Scientist: What is the target?

Colleague: It is a GatB/YqeY domain-containing protein from the Terrabacteria group, and the sequence may represent just one domain. The site spans helices and loops from two stretches of the chain, one near the middle and one toward the C-terminus.

Scientist: The target sequence is: MSQIVETITSQWKDAMKSGDALRKETLSSLRAAIKKAEIDARTGIELDETARQVIIDKEAKKRRESIEEYTKANRIDLADKEKAELEIIAEFLPQQMNDDELLVIVRDSISEVGAASAKEMGKVMGVLVPKIAGRADGKKASNLVKELLSQ

The starting design, a 66-residue minibinder, is: SLDDELRDFLISFIEERISDDSDEDDFLDILGDFYNEEMDEFDDSYAAQLAYVFFKQYYRRWKRSR

Structure prediction before any mutation:
């Protein structure tokens, strides 16, 4: 069974051998972020795939925010470095959902739980997040759930 | 960091609401309350998914301590 961490580690080793310093450092930071989250959880067990996808997505979004800030500050040299890191991180994210796909999955998740009101928000998110982890904007997803449950 | 702030806030939110006889449905109700009452205070696009991750981590640790 292929796991994201095994793939990241394999590519990290390949980057060391080929002397690709940026790729090595970027993959090392991904490994560190996942390891830190495992340690911070204090569960004594590995993160599940959903959690790993969420952490990788967070690392990608941090780079997007940095690109925007460096561009506004006219620091194109720093923005270009962040873009190169983002391209590497994005290799480990699945294809992103569009808004129509997200709406379908949100409606399916509400139906699966049988949710009728905002009181079931937690149950809906419990089914929804594993389906969208790393593929969609989590705030947009939770806002859609709130909207549909508040009718 | 934002991650640490979100985690600490979520842990406090859970600990104020759980009891020794809480079950998984009680935990999901607490998560729903967090999303409905507190999530708007976190304006980062990843915060909603990360809250789920931290919540699930807390539940796993709590369940194993039983």

What kind of evidence do we have?

Colleague: All structures and effects on binding come from computation, and none has been checked by experiment. Each variant carries one mutation and is compared with the running best, initially the starting design.

Scientist: What does p.Arg61Tyr do in the binder's third helix?

Colleague: It is predicted to be harmless, with no real gain, so the starting design stays. Arg61 hydrogen-bonds to the backbone of target Ala41 and rests against target Arg42. Tyrosine gives up both and leans on target Thr43, while binder Gln57 picks up hydrogen bonds to target Thr43 and the Ile45 backbone. These new contacts may offset the losses.

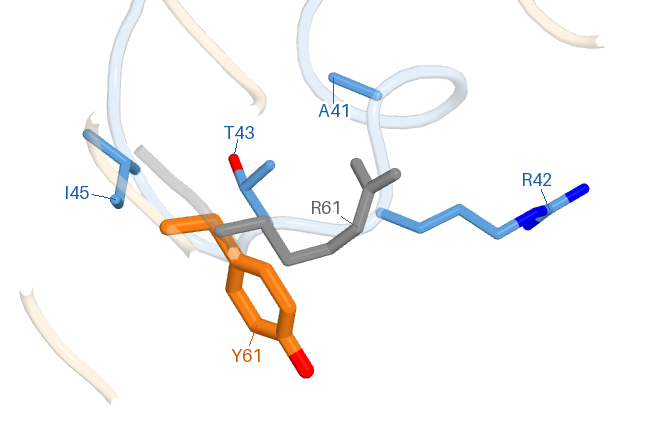
The binder's p.Arg61Tyr mutation is shown with the old side chain in gray, the new one in orange, and target Ala41, Arg42, Thr43 and Ile45 in blue. Dashes in these pictures mark polar contacts in a single prediction; some don't hold up in repeat predictions, and the text doesn't count them.

Scientist: And p.Asn36Glu, in the second helix?

Colleague: That variant scores far below the running best. Asn36 donates a hydrogen bond to the backbone of target Ala118 and lies against target Met121. With glutamate, the binder has no reliable modeled placement. Glutamate is longer and charged, and its side chain cannot donate that bond, any of which could explain the drop.

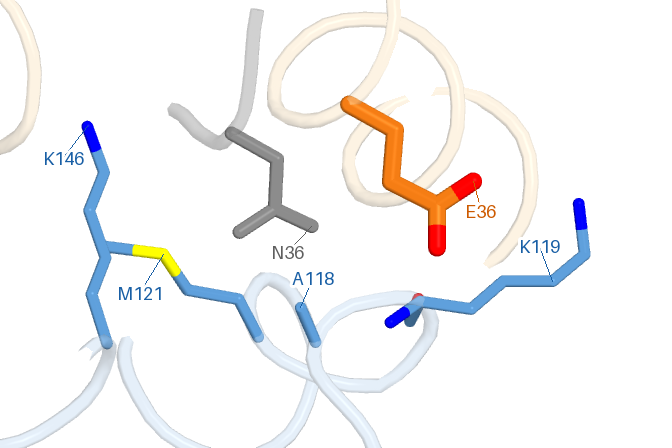
The p.Asn36Glu mutation is shown with target Ala118, Lys119, Met121 and Lys146.

Scientist: How does p.Tyr52Ile fare?

Colleague: It ranks much lower. Tyr52, in the third helix, covers target Gly126, Val129 and Pro130, and the isoleucine variant yields no trustworthy complex. Glycine leaves an open patch on a helix that suits a flat ring, and a shorter, branched side chain probably cannot cover it.

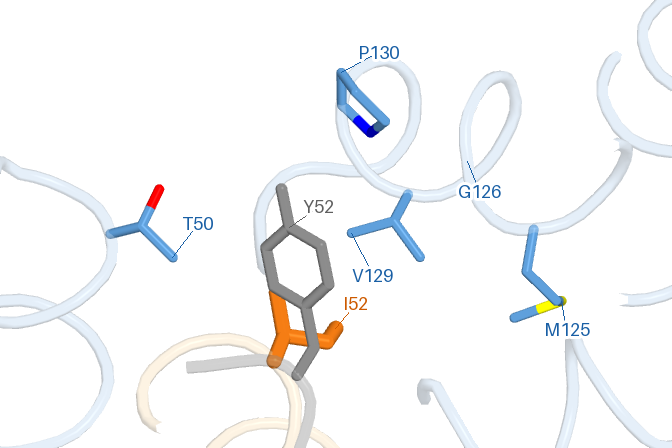
The p.Tyr52Ile mutation appears alongside target Gly126, Val129 and Pro130.

Scientist: What about p.Ser45Gln, in the loop before the third helix?

Colleague: It scores level with the running best and is not kept. Ser45 touches target Lys61 and forms backbone-to-backbone hydrogen bonds with target Gly138 and Lys139. Glutamine loses the Lys61 contact but preserves those bonds, which suggests that the main chain matters more here than the side chain.

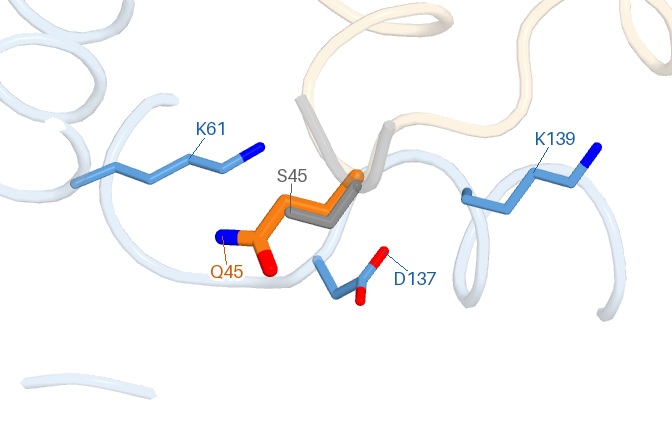
This view of p.Ser45Gln includes target Lys61, Asp137 and Lys139.

Scientist: What happens with p.Asp3Lys, in the first helix?

Colleague: The mutation is predicted to be harmful. Asp3 sits against target Lys58 and forms a salt bridge with it, whereas lysine finds no lasting partner. Binder Leu50 also loses touch with that target lysine. Replacing an attractive charge pair with two positive charges is the likely cost.

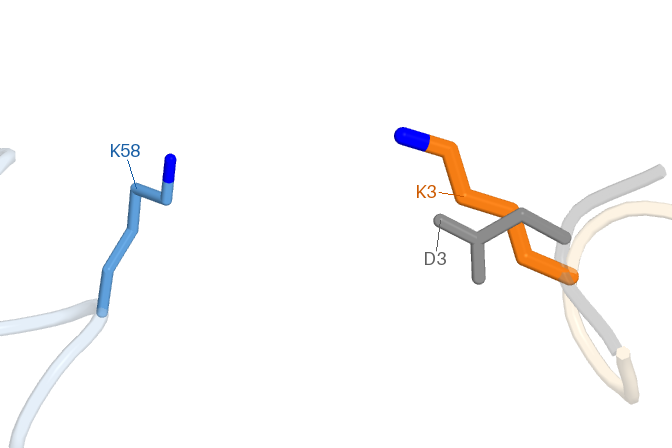
The p.Asp3Lys mutation is drawn with target Lys58.

Scientist: And p.Phe9Arg, in the same helix?

Colleague: This variant ranks higher and becomes the running best. Neither residue makes a persistent contact with the target. Elsewhere, binder Gln49 gains a hydrogen bond to the backbone of target Gly134 and binder Arg61 reaches target Thr43, while binder Asn36 and Ala48 lose some packing. The contacts offer no clear explanation, so the effect may be indirect, through the binder's own structure.

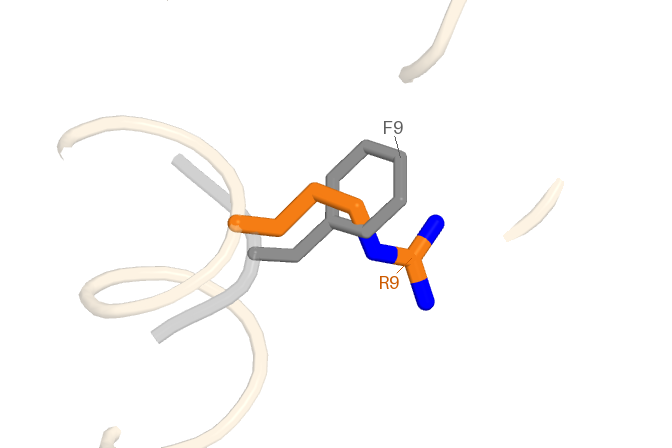
The p.Phe9Arg mutation is shown, with no target residue near enough to draw.

Scientist: With Arg9 in place, what does p.Val53Phe do?

Colleague: It scores far below the new running best. Val53, in the third helix, nestles against target Ala51 and Val54. With phenylalanine, the prediction cannot settle on a bound arrangement. The ring is probably too bulky for the space between these helices.

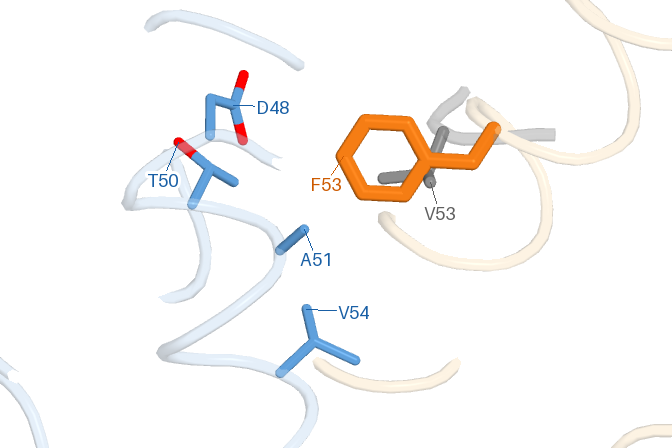
The p.Val53Phe mutation is shown near target Asp48, Thr50, Ala51 and Val54.

Scientist: How about p.Gln49Gly, one turn earlier?

Colleague: It is predicted to be harmless, though no improvement, so glutamine stays. Gln49 contacts target Val54, Val129 and Gly138 and hydrogen-bonds to the backbone of target Gly134 and Ala136. Glycine only grazes the valines. Meanwhile, binder Asn36 and Ala48 regain their packing and binder Tyr52 reaches target Thr50, which may compensate. A well-connected side chain is not necessarily an essential one.

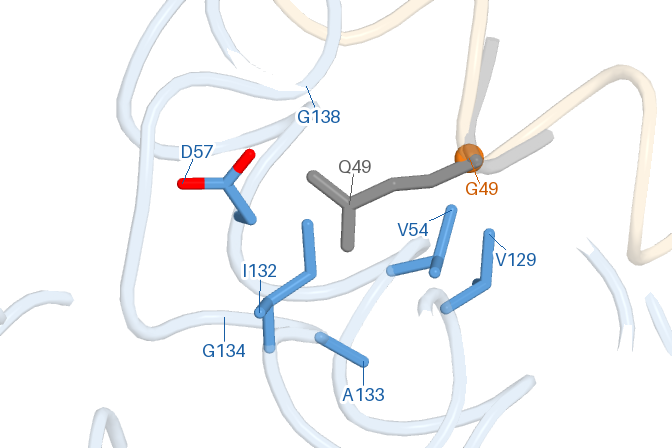
The p.Gln49Gly mutation appears with target residues including Val54, Val129, Gly134 and Gly138.

Scientist: What is the prediction for p.Arg61Pro?

Colleague: It is predicted to be very harmful. Arg61 here bonds to the backbone of target Ala41 and touches target Arg42 and Thr43, while the proline variant has no dependable docked structure. Tyrosine dropped the Ala41 bond without penalty, so the likelier problem is proline itself, which lacks a backbone NH and can disrupt a helix this far along.

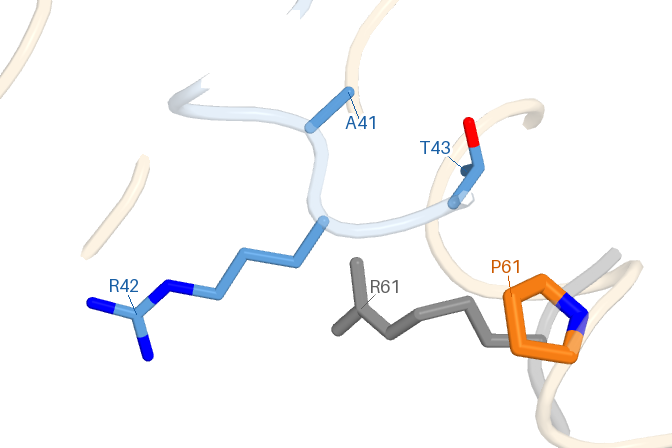
The p.Arg61Pro variant is laid onto the earlier design's pose, beside target Ala41, Arg42 and Thr43.

Scientist: And p.Val53Ile?

Colleague: It ranks lower than the running best. Isoleucine meets target Ala51 and Val54 just as valine does. Binder Tyr52 gains a hydrogen bond to the backbone of target Gly126, but binder Gln49 loses its bond to target Gly134 and binder Ser45 leaves target Lys61. Even one extra carbon may be enough to shift the helix in a snug site.

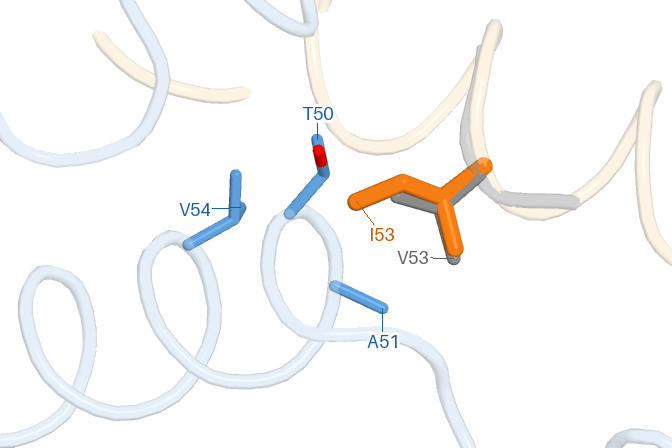
The p.Val53Ile mutation is drawn with target Thr50, Ala51 and Val54.

Scientist: What comes of p.Asp4Leu, in the first helix?

Colleague: The variant scores about even, and the running best stands. Binder Asp4 lies near target Asp40, another negative charge, and leucine turns that into a packing contact. However, binder Lys56 loses its salt bridge to target Asp48, and binder Arg64 its hydrogen bond to the backbone of target Thr43. Any relief from repulsion may be canceled by those losses.

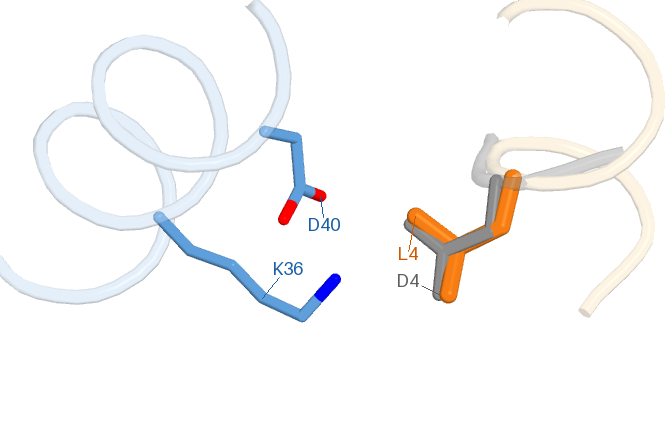
This view of p.Asp4Leu includes target Lys36 and Asp40.

Scientist: How does p.Ala48Pro compare?

Colleague: It is predicted to be helpful and is carried forward with Arg9. Ala48 only brushes target Met125, Gly138 and Ser142, whereas proline sits firmly against target Gly138, Lys139 and Ser142. Binder Phe42 gains a backbone hydrogen bond to target Lys139, though binder Asp43 loses a salt bridge to it. Position 48 lies in the first turn of the third helix, where proline is more easily accommodated, so its ring may both fill space and steady the backbone.

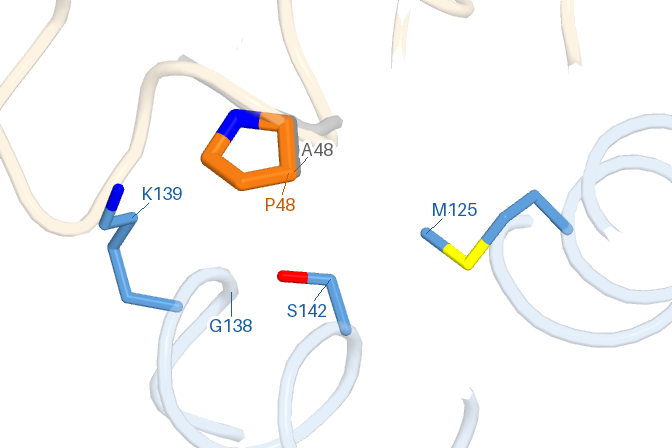
The p.Ala48Pro mutation is shown with target Met125, Gly138, Lys139 and Ser142.

Scientist: On that background, what does p.Tyr52Phe do?

Colleague: It ranks alongside the running best and is not adopted. Phenylalanine covers target Gly126, Val129 and Pro130 just as tyrosine does. Together with the isoleucine result, this suggests that the aromatic ring matters and the hydroxyl is dispensable.

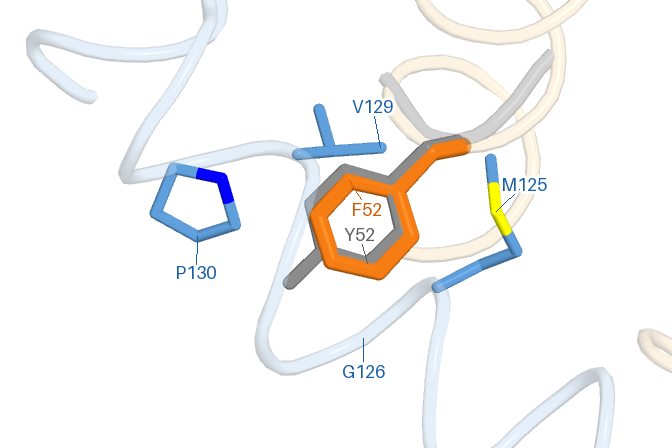
The p.Tyr52Phe mutation appears beside target Met125, Gly126, Val129 and Pro130.

Scientist: And p.Met39Ser, in the second helix?

Colleague: That one scores below the running best. Met39 makes only a glancing contact with target Lys139, and serine keeps none consistently. So small a change hardly explains the result. Methionine favors helices more than serine does and may help support the binder's shape.

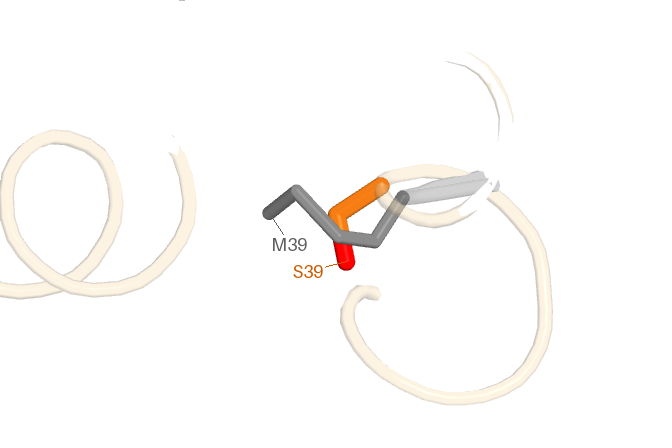
The p.Met39Ser mutation is shown without target residues, as none lies close enough.

Scientist: What about p.Arg61Gln?

Colleague: It is predicted to be neutral, so arginine remains. In the running best, Arg61 touches target Arg42 and Thr43, bringing two positive charges together. Glutamine keeps only the Thr43 contact and removes that repulsion, but salt bridges from binder Asp4 to target Lys36 and from binder Arg7 to target Asp40 disappear. As with tyrosine, the position seems tolerant of a side chain that can continue the helix.

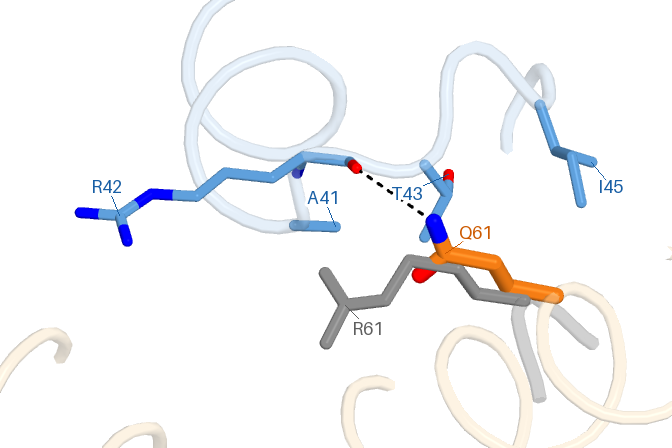
The p.Arg61Gln mutation is drawn with target Ala41, Arg42, Thr43 and Ile45.

Scientist: How does p.Val53Ala fare?

Colleague: It ranks far lower. Valine contacts target Ala51 and Val54, but alanine just skims Ala51. Binder Tyr46 now reaches target Val54, while binder Gln49 loses target Gly138. Alanine probably leaves a gap. Since both larger residues also score below valine, this position appears to need a close match in size.

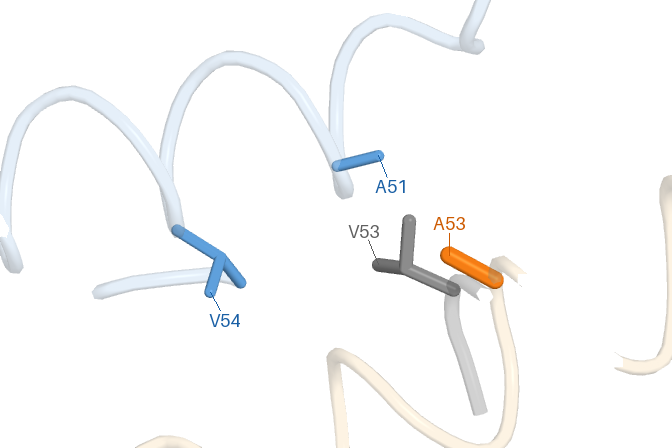
This view of p.Val53Ala includes target Ala51 and Val54.

Scientist: And p.Phe42Tyr, in the loop after the second helix?

Colleague: The variant scores above the running best and replaces it. Both residues make the same backbone hydrogen bond to target Lys139, so the contacts do not account for the gain. The added hydroxyl might suit a partly exposed position or help steady the loop.

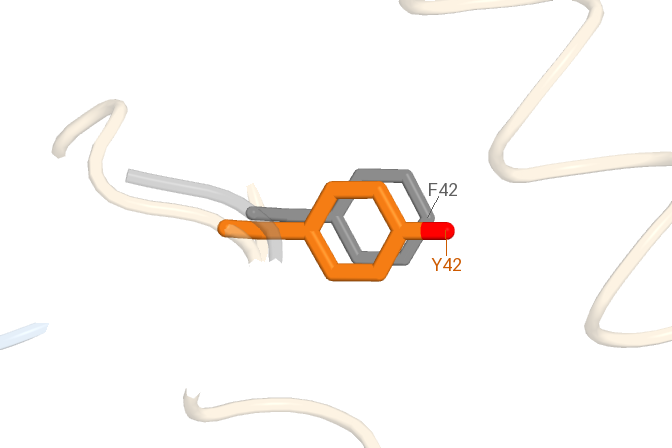
The p.Phe42Tyr mutation is shown, with the target too distant for any residue to be drawn.

Scientist: Which design comes out best overall?

Colleague: The one combining p.Phe9Arg, p.Ala48Pro and p.Phe42Tyr. It ranks far higher than the starting design, and its interface is predicted with confidence.

Its sequence is: SLDDELRDRLISFIEERISDDSDEDDFLDILGDFYNEEMDEYDDSYAPQLAYVFFKQYYRRWKRSR

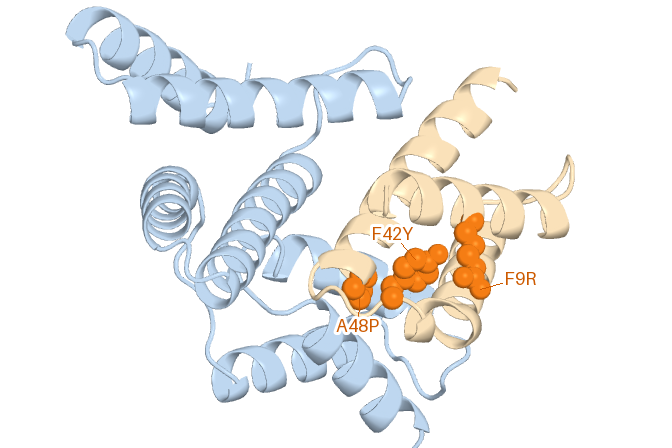
The whole final complex shows the target in pale blue, the binder in pale orange, and the side chains that differ from the start as orange spheres.

Scientist: So what does this target want from a binder?

Colleague: The predictions favor a closely fitted third helix, with valine at 53 against target Ala51 and Val54, an aromatic ring at 52 over target Gly126, Val129 and Pro130, and proline at 48 against target Gly138, Lys139 and Ser142. Around that core, they favor Asn36 bonding to the backbone of target Ala118, Asp3 pairing with target Lys58, and a loop whose backbone meets target Gly138 and Lys139. Arg9, Met39 and Tyr42 are also preferred, possibly for the binder's own structure.

Binder positions 4, 45, 49 and 61 look more forgiving, on the few substitutions tried. The predictions argue against resizing Val53, removing the ring at 52, or introducing glutamate at 36, lysine at 3, serine at 39 or proline at 61.